A nanobody against a Flavobacteriales HPt domain

The binder covered a largely helical face of an HPt domain-containing protein from Flavobacteriales, where exposed hydrophobic and aromatic side chains lie among charged and polar ones. Every verdict on binding here rests on computed assessments of predicted structures, with neither structures nor outcomes measured.

Target sequence: MSYKHPIDTTFISEQIGDSPEIIVEMSVVFLEVLREYQQSIKEGINSRDFASILLHAHKIKPSLSMFGLKGILEFVIEIEKAAHLEKDIINVLEFSNKVEAELPLIYHQVEEIIDRNS

Starting nanobody: EVQLVESGGGLVQTGDSLRLSCAASGSLFDVLSVAWFRQAPGKQRELVARVFFFDAIYYADFAKVRFTISRDTAKQTVYLQMSSLRPEDTAVYYCAVLRLSGRYWGQGTQVTVSS

This is the structural model for those sequences.
């Protein structure tokens, strides 16, 4: 089965370490980083705190890149632009909803990686 | 450390429904996901469903239509509602949680579906 946004752990294996333990540790941390992102973006949107939205959209980018999630990274870059340049809550909502729609399958893929390496 | 207690298994007939429960004793503060797995005799353990933070849910293909995972956050309990049961669903069903420290498993509850 192929995923619309497949996770790629090649960067981790080549640049950090290829042991199952390292991959599991990085993957579990990624789930927590994604939880923090979801919570913080929701709170920022609810309070119209564009500085917080920008901060947390910016903060998640290295993790998305590390796991090869380029399509999701593109949505997050649009959130950054909407929050920073335009203070455009409509576009913030549009792109944050695109990320949210993909997260259940991303979480599942991370869990598959953890299971395979445990 | 989390202790998980599954309940609700038993012997039922084809077409019956069952609801399995997974209650956590101890802290669930850092739980990232809860899942149901099953293992039939002589088979590998397989995923049934997962629920993640913010109620994101994933179902295995065989479970999408007939099974429903849900949670009661006040009771720290996760449920698996199984309907239209078939002999092929006969297995030990396990609850599992994922924490930052790793995955923890319950002891399992037997479900047996007679033809």
């Amino acid at each position: 089965m192929s995923y619309k946004h497949p996770i790629d752990t090649t960067f981790i294996s080549e640049q950090i370490g290829d042991s199952p333990e390292i991959i599991v540790e990085m993957s579990v941390v990624f789930l927590e980083v994604l939880r923090e992102y979801q919570q913080s973006i929701k709170e920022g949107i609810n309070s119209r705190d564009f500085a917080s939205i920008l901060l947390h959209a910016h903060k998640i980018k290295p993790s998305l890149s590390m796991f090869g999630l380029k399509g999701i990274l593109e949505f997050v870059i649009e959130i950054e632009k909407a929050a920073h340049l335009e203070k455009d809550i409509i576009n913030v909502l549009e792109f944050s909803n695109k990320v949210e729609a993909e997260l259940p399958l991303i979480y599942h893929q991370v869990e598959e990686i953890i299971d395979r390496n445990s | 450390e989390v202790q998980l207690v599954e309940s609700g298994g038993g012997l039922v007939q084809t077409g019956d429904s069952l609801r399995l429960s997974c209650a956590a004793s101890g802290s669930l503060f850092d739980v990232l996901s809860v899942a149901w797995f099953r293992q039939a005799p002589g088979k590998q353990r397989e995923l049934v469903a997962r629920v993640f933070f913010f109620d994101a849910i994933y179902y295995a293909d065989f479970a999408k239509v007939r099974f429903t995972i849900s949670r009661d956050t006040a009771k720290q309990t996760v449920y698996l509602q199984m309907s239209s049961l078939r002999p092929e669903d006969t297995a030990v069903y396990y609850c599992a949680v994922l924490r930052l420290s790793g995955r923890y498993w319950g002891q399992g509850t037997q479900v047996t579906v007679s033809s």

Numbering is sequential along each chain and follows no antibody convention. Each mutant was made from the incumbent, the best design up to that point, and compared with it.

The first substitution was Y58H, at a CDR2 tyrosine that lay against target L105 and H108. The predicted effect was strongly negative. The mutant could not be placed reliably on the target, perhaps because the smaller, more polar ring covered those residues poorly.

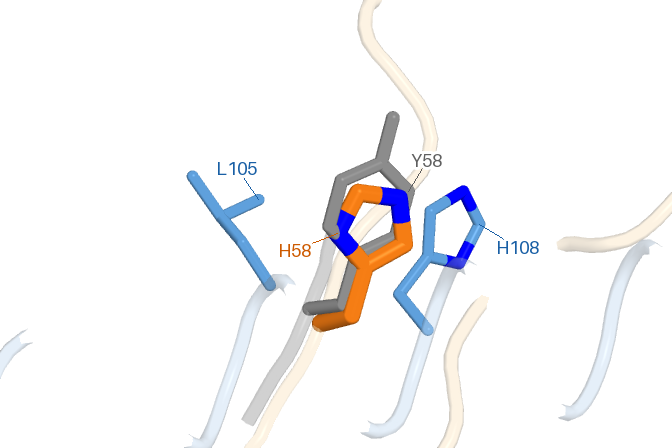
Y58H beside target L105 and H108, with the old side chain gray, the new one orange and target residues blue. These views use one predicted model apiece and draw its polar contacts as dashes; the text counts only contacts that most of the models share.

In CDR1, L32I replaced a leucine that touched target L31. This was predicted to be severely damaging, and no dependable binding arrangement emerged. Isoleucine is just as hydrophobic but branches next to the backbone, so shape was probably the problem.

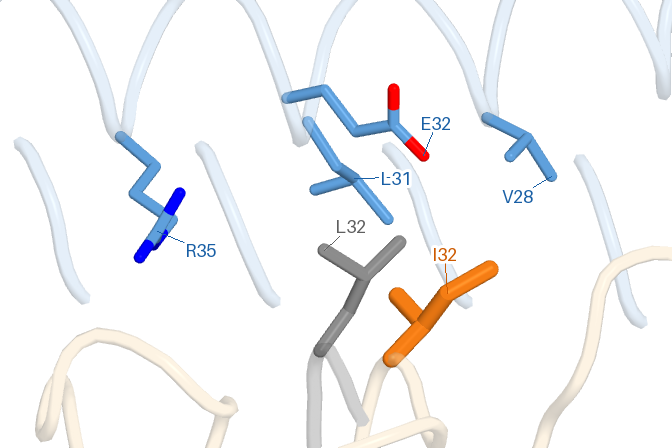
L32I with target V28, L31, E32 and R35.

F54D exchanged a CDR2 phenylalanine resting on target R35, Q38 and Q39 for an acid. It was predicted to be advantageous and became the incumbent. The aspartate touched and hydrogen-bonded to Q38, while binder A56 lost contact with target Y107. This polar patch apparently suited a hydrogen-bonding group better than a bulky ring.

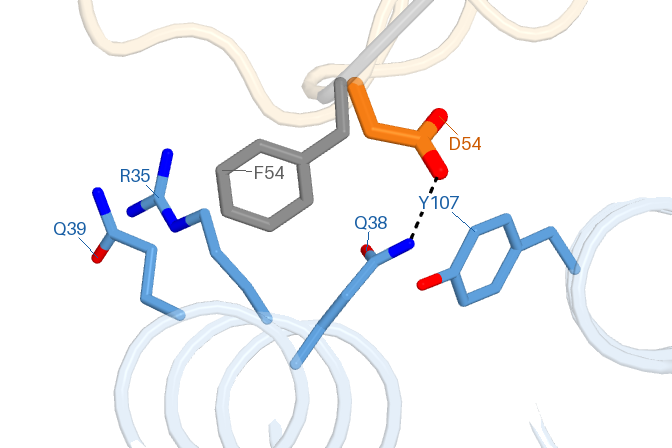
F54D with target R35, Q38, Q39 and Y107.

Y58E altered the tyrosine that, in the new incumbent, covered target L105 and H108 and also hydrogen-bonded to H108. The predicted effect was negative and large. Glutamate kept both interactions with H108 but lost L105, and binder F52 left H108. New contacts from binder L32 and L100 evidently could not make up for the missing ring.

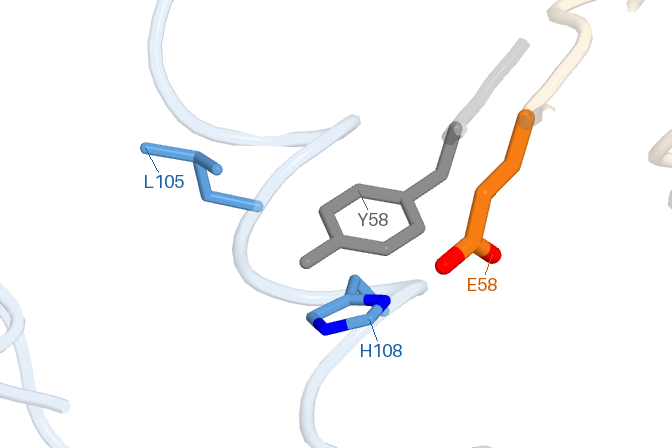
Y58E with target L105 and H108.

Y58N put a neutral amide in place of the same tyrosine over target L105 and H108. It was predicted to be highly damaging. Again the hydrogen bond survived while the L105 contact and F52's contact with H108 disappeared, suggesting that glutamate's charge had not been the main problem.

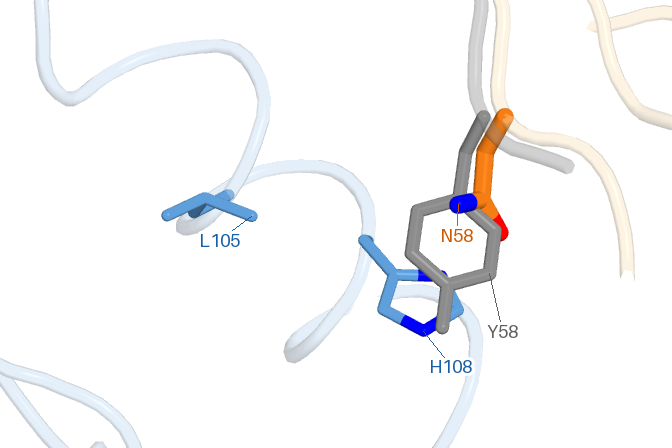
Y58N with target L105 and H108.

In CDR3, L98P changed a leucine that only grazed target V28, L31, E111 and I114. A large negative effect was predicted. Proline was equally peripheral, but CDR2 loosened: F52, A56 and Y58 lost target H108, P104 and L105 respectively, although L32 and L100 gained contacts. Its constrained backbone may have shifted how the whole binder sat.

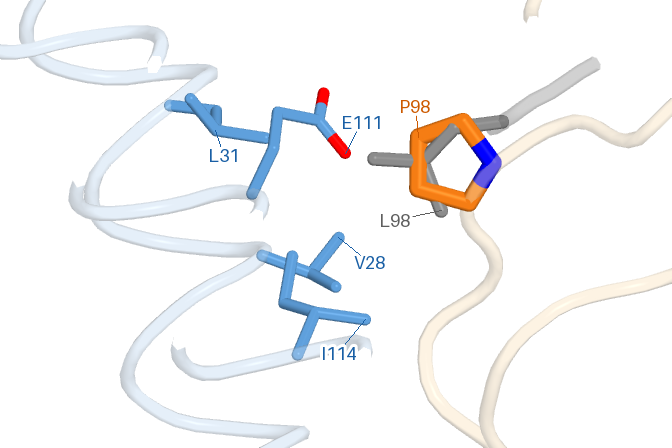
L98P with target V28, L31, E111 and I114.

S33G removed the CDR1 hydroxyl that hydrogen-bonded to target E111. The substitution was predicted to be very damaging, leaving the binder's position uncertain. Glycine has no side chain to donate that bond, and may also have made the loop more flexible.

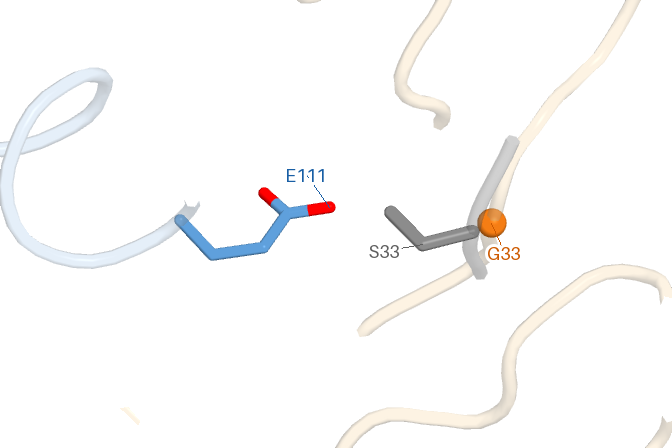
S33G overlaid on the earlier design's pose, with target E111.

V31E introduced an acid at a CDR1 valine that just brushed target R35. It was predicted to be tolerated, with no real gain, and the incumbent stayed. The glutamate formed no salt bridge with R35 and seemed to lie outside the interface proper.

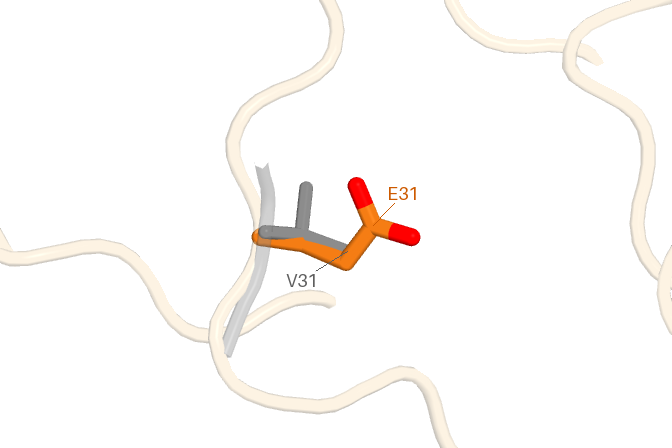
V31E, with no target residue near enough to draw.

L32Q gave a polar side chain to the binder position contacting target L31. The predicted effect was negative. Glutamine retained L31 and added contact and a hydrogen bond with R35. Elsewhere, binder R50 gained a hydrogen bond to target H108 and binder L98 reached target E111, while D54 packed less closely against Q38. The extra contacts did not explain the decline, though an amide may be a poor partner for the target leucine.

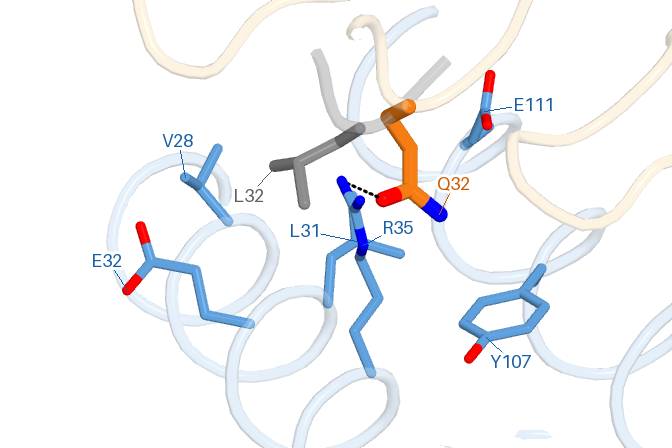
L32Q with target V28, L31, E32, R35, Y107 and E111.

L32F placed an aromatic ring at that same site beside target L31. It was predicted to be advantageous and was carried forward with F54D. The ring reached L31, R35 and Y107. Since the changes at binder R50, L98 and D54 matched those seen with glutamine, the benefit probably came from the ring itself, whose flat face can cover both a leucine and an arginine.

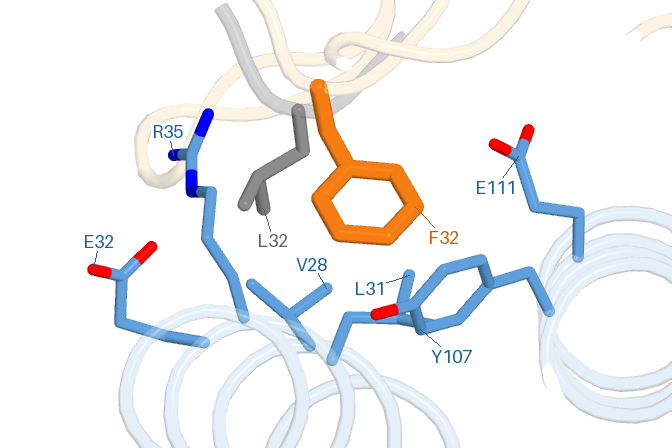
L32F with target V28, L31, E32, R35, Y107 and E111.

A56S added a hydroxyl to the CDR2 alanine lying against target P104. The predicted effect was positive, making the triple mutant the incumbent. Serine kept that contact and made no new hydrogen bond to the target, so the contacts left the gain unexplained.

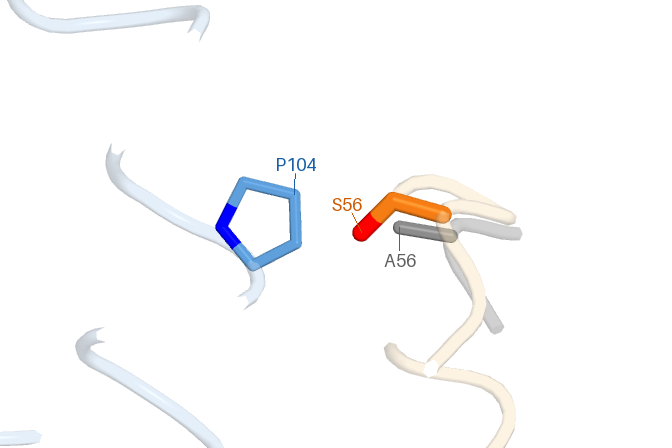
A56S with target P104.

S33P replaced the binder serine bonded to target E111. A severely damaging effect was predicted, and the complex could no longer be modelled with confidence. Glycine and proline differ greatly in flexibility but both lack the hydroxyl, which pointed to the lost bond as a shared cause.

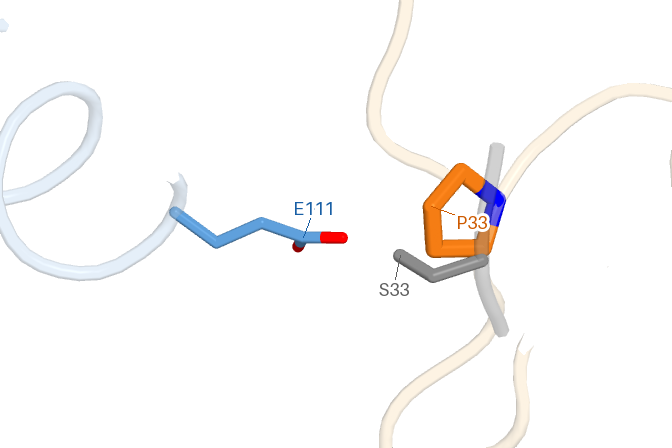
S33P overlaid on the earlier design's pose, with target E111.

F52I substituted the CDR2 ring spanning target P104, Y107 and H108. It was predicted to be strongly damaging. Isoleucine held only Y107, and despite scattered new contacts, binder D54 lost its hydrogen bond to Q38 and L98 left E111. A branched aliphatic group seemed unable to fill the space among three target rings.

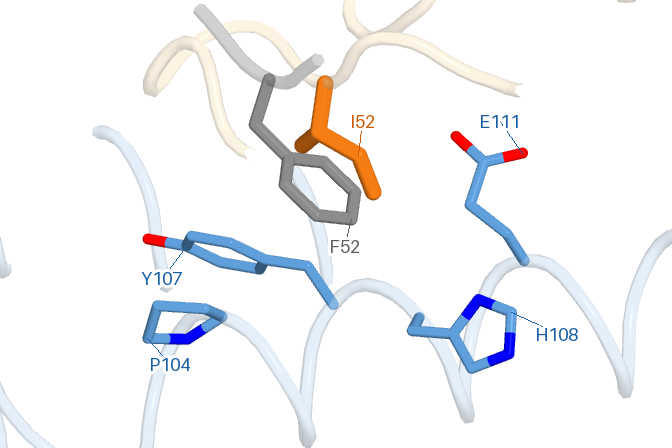
F52I with target P104, Y107, H108 and E111.

Next door, F53D put an acid where phenylalanine contacted target R35, Q38 and Y107. The predicted effect was sharply negative, with no trustworthy placement of the binder. The same exchange had been favored at position 54, but this ring reached Y107 and probably supplied packing that a short carboxylate could not.

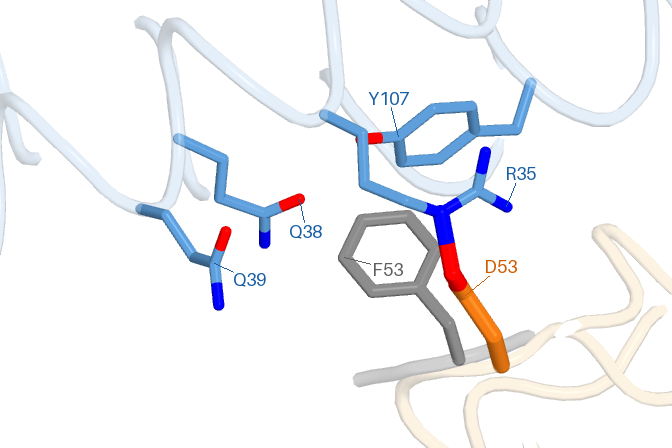
F53D with target R35, Q38, Q39 and Y107.

Y58N was then tested in the triple mutant, whose tyrosine still covered target L105 and H108. It was again predicted to be highly damaging. Asparagine hydrogen-bonded to H108 but lost L105, and binder F52 traded target P104 for E111. The apparent need for a large ring persisted in this background.

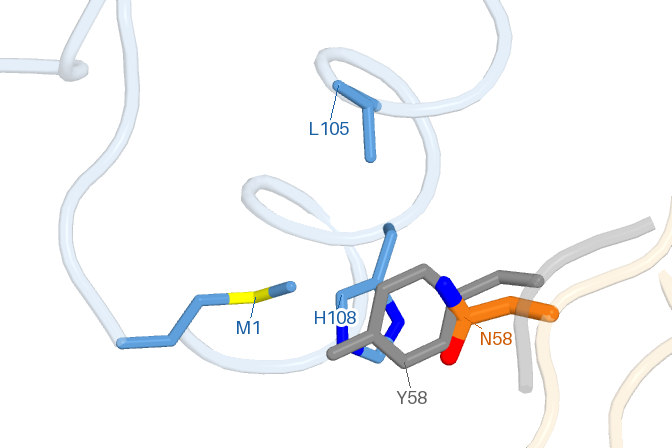
Y58N with target M1, L105 and H108.

R103Q neutralized the CDR3 arginine that formed salt bridges with target E111 and D115. A large negative effect was predicted, and the binding geometry became uncertain. The shorter, uncharged glutamine presumably could not satisfy both acids, even with binder R50 still available.

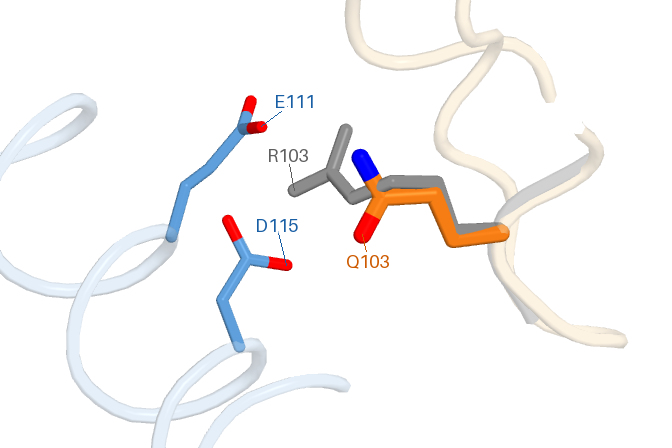
R103Q overlaid on the earlier design's pose, with target E111 and D115.

V31D changed the CDR1 valine whose backbone now hydrogen-bonded to target R35. It was predicted to be tolerated, without displacing the incumbent. The aspartate only skimmed R35 and the backbone bond was absent, so that bond probably contributed little.

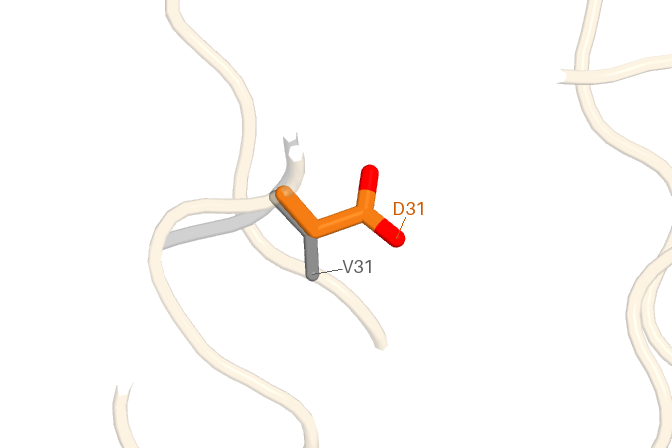
V31D, with no target residue near enough to draw.

F32K swapped the binder ring lying on target L31 and R35 for a lysine. The predicted effect was negative. Lysine kept L31 and formed a salt bridge with target E32, but brought its positive charge close to R35. That repulsion and the loss of the ring likely outweighed the new ion pair.

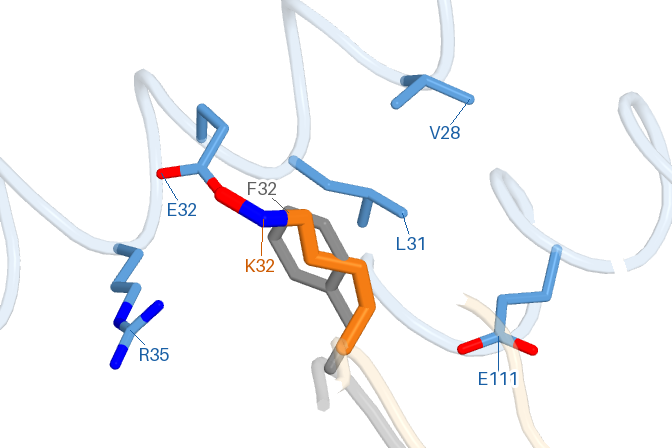
F32K with target V28, L31, E32, R35 and E111.

S33T added a methyl group to the binder serine hydrogen-bonded to target E111. It was predicted to be tolerated, about level with the incumbent, and was not kept. Threonine preserved the bond and added some packing against E111, supporting the idea that the hydroxyl was what mattered.

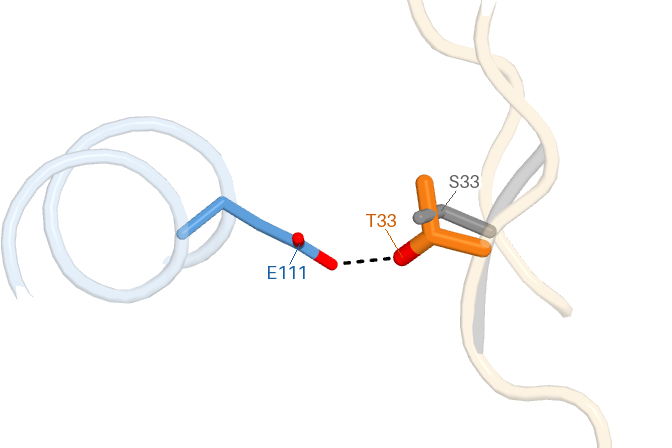
S33T with target E111.

The best design overall was L32F/F54D/A56S, with a confidently modelled interface and a large predicted advantage over the start.

Final nanobody: EVQLVESGGGLVQTGDSLRLSCAASGSLFDVFSVAWFRQAPGKQRELVARVFFDDSIYYADFAKVRFTISRDTAKQTVYLQMSSLRPEDTAVYYCAVLRLSGRYWGQGTQVTVSS

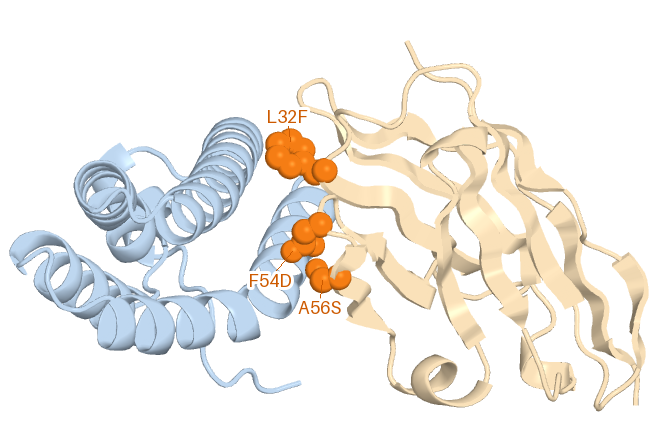
The final complex, with the target pale blue, the binder pale orange and side chains that differ from the start as orange spheres.

For this target, the predictions favored an aromatic core: binder F52 against target P104, Y107 and H108, F53 against R35, Q38 and Y107, and Y58 across L105 and H108. At binder position 32, phenylalanine over target L31 and R35 was preferred to leucine, and isoleucine, glutamine and lysine were disfavored. The target's acidic patch called for a hydroxyl at binder position 33, from serine or threonine, to meet E111, and for R103 to bridge E111 and D115. Binder R50 bridged the same pair but was never varied.

At the edges, the predictions preferred aspartate at binder position 54 beside target Q38, despite the like charge of target E100 nearby, and serine at 56 beside target P104, while position 31 accepted either acid. They argued against shrinking the core rings, neutralizing R103, removing the hydroxyl at 33 or placing proline at 98. At positions 32 and 58, a hydrogen bond or salt bridge was no substitute for hydrophobic coverage in the models.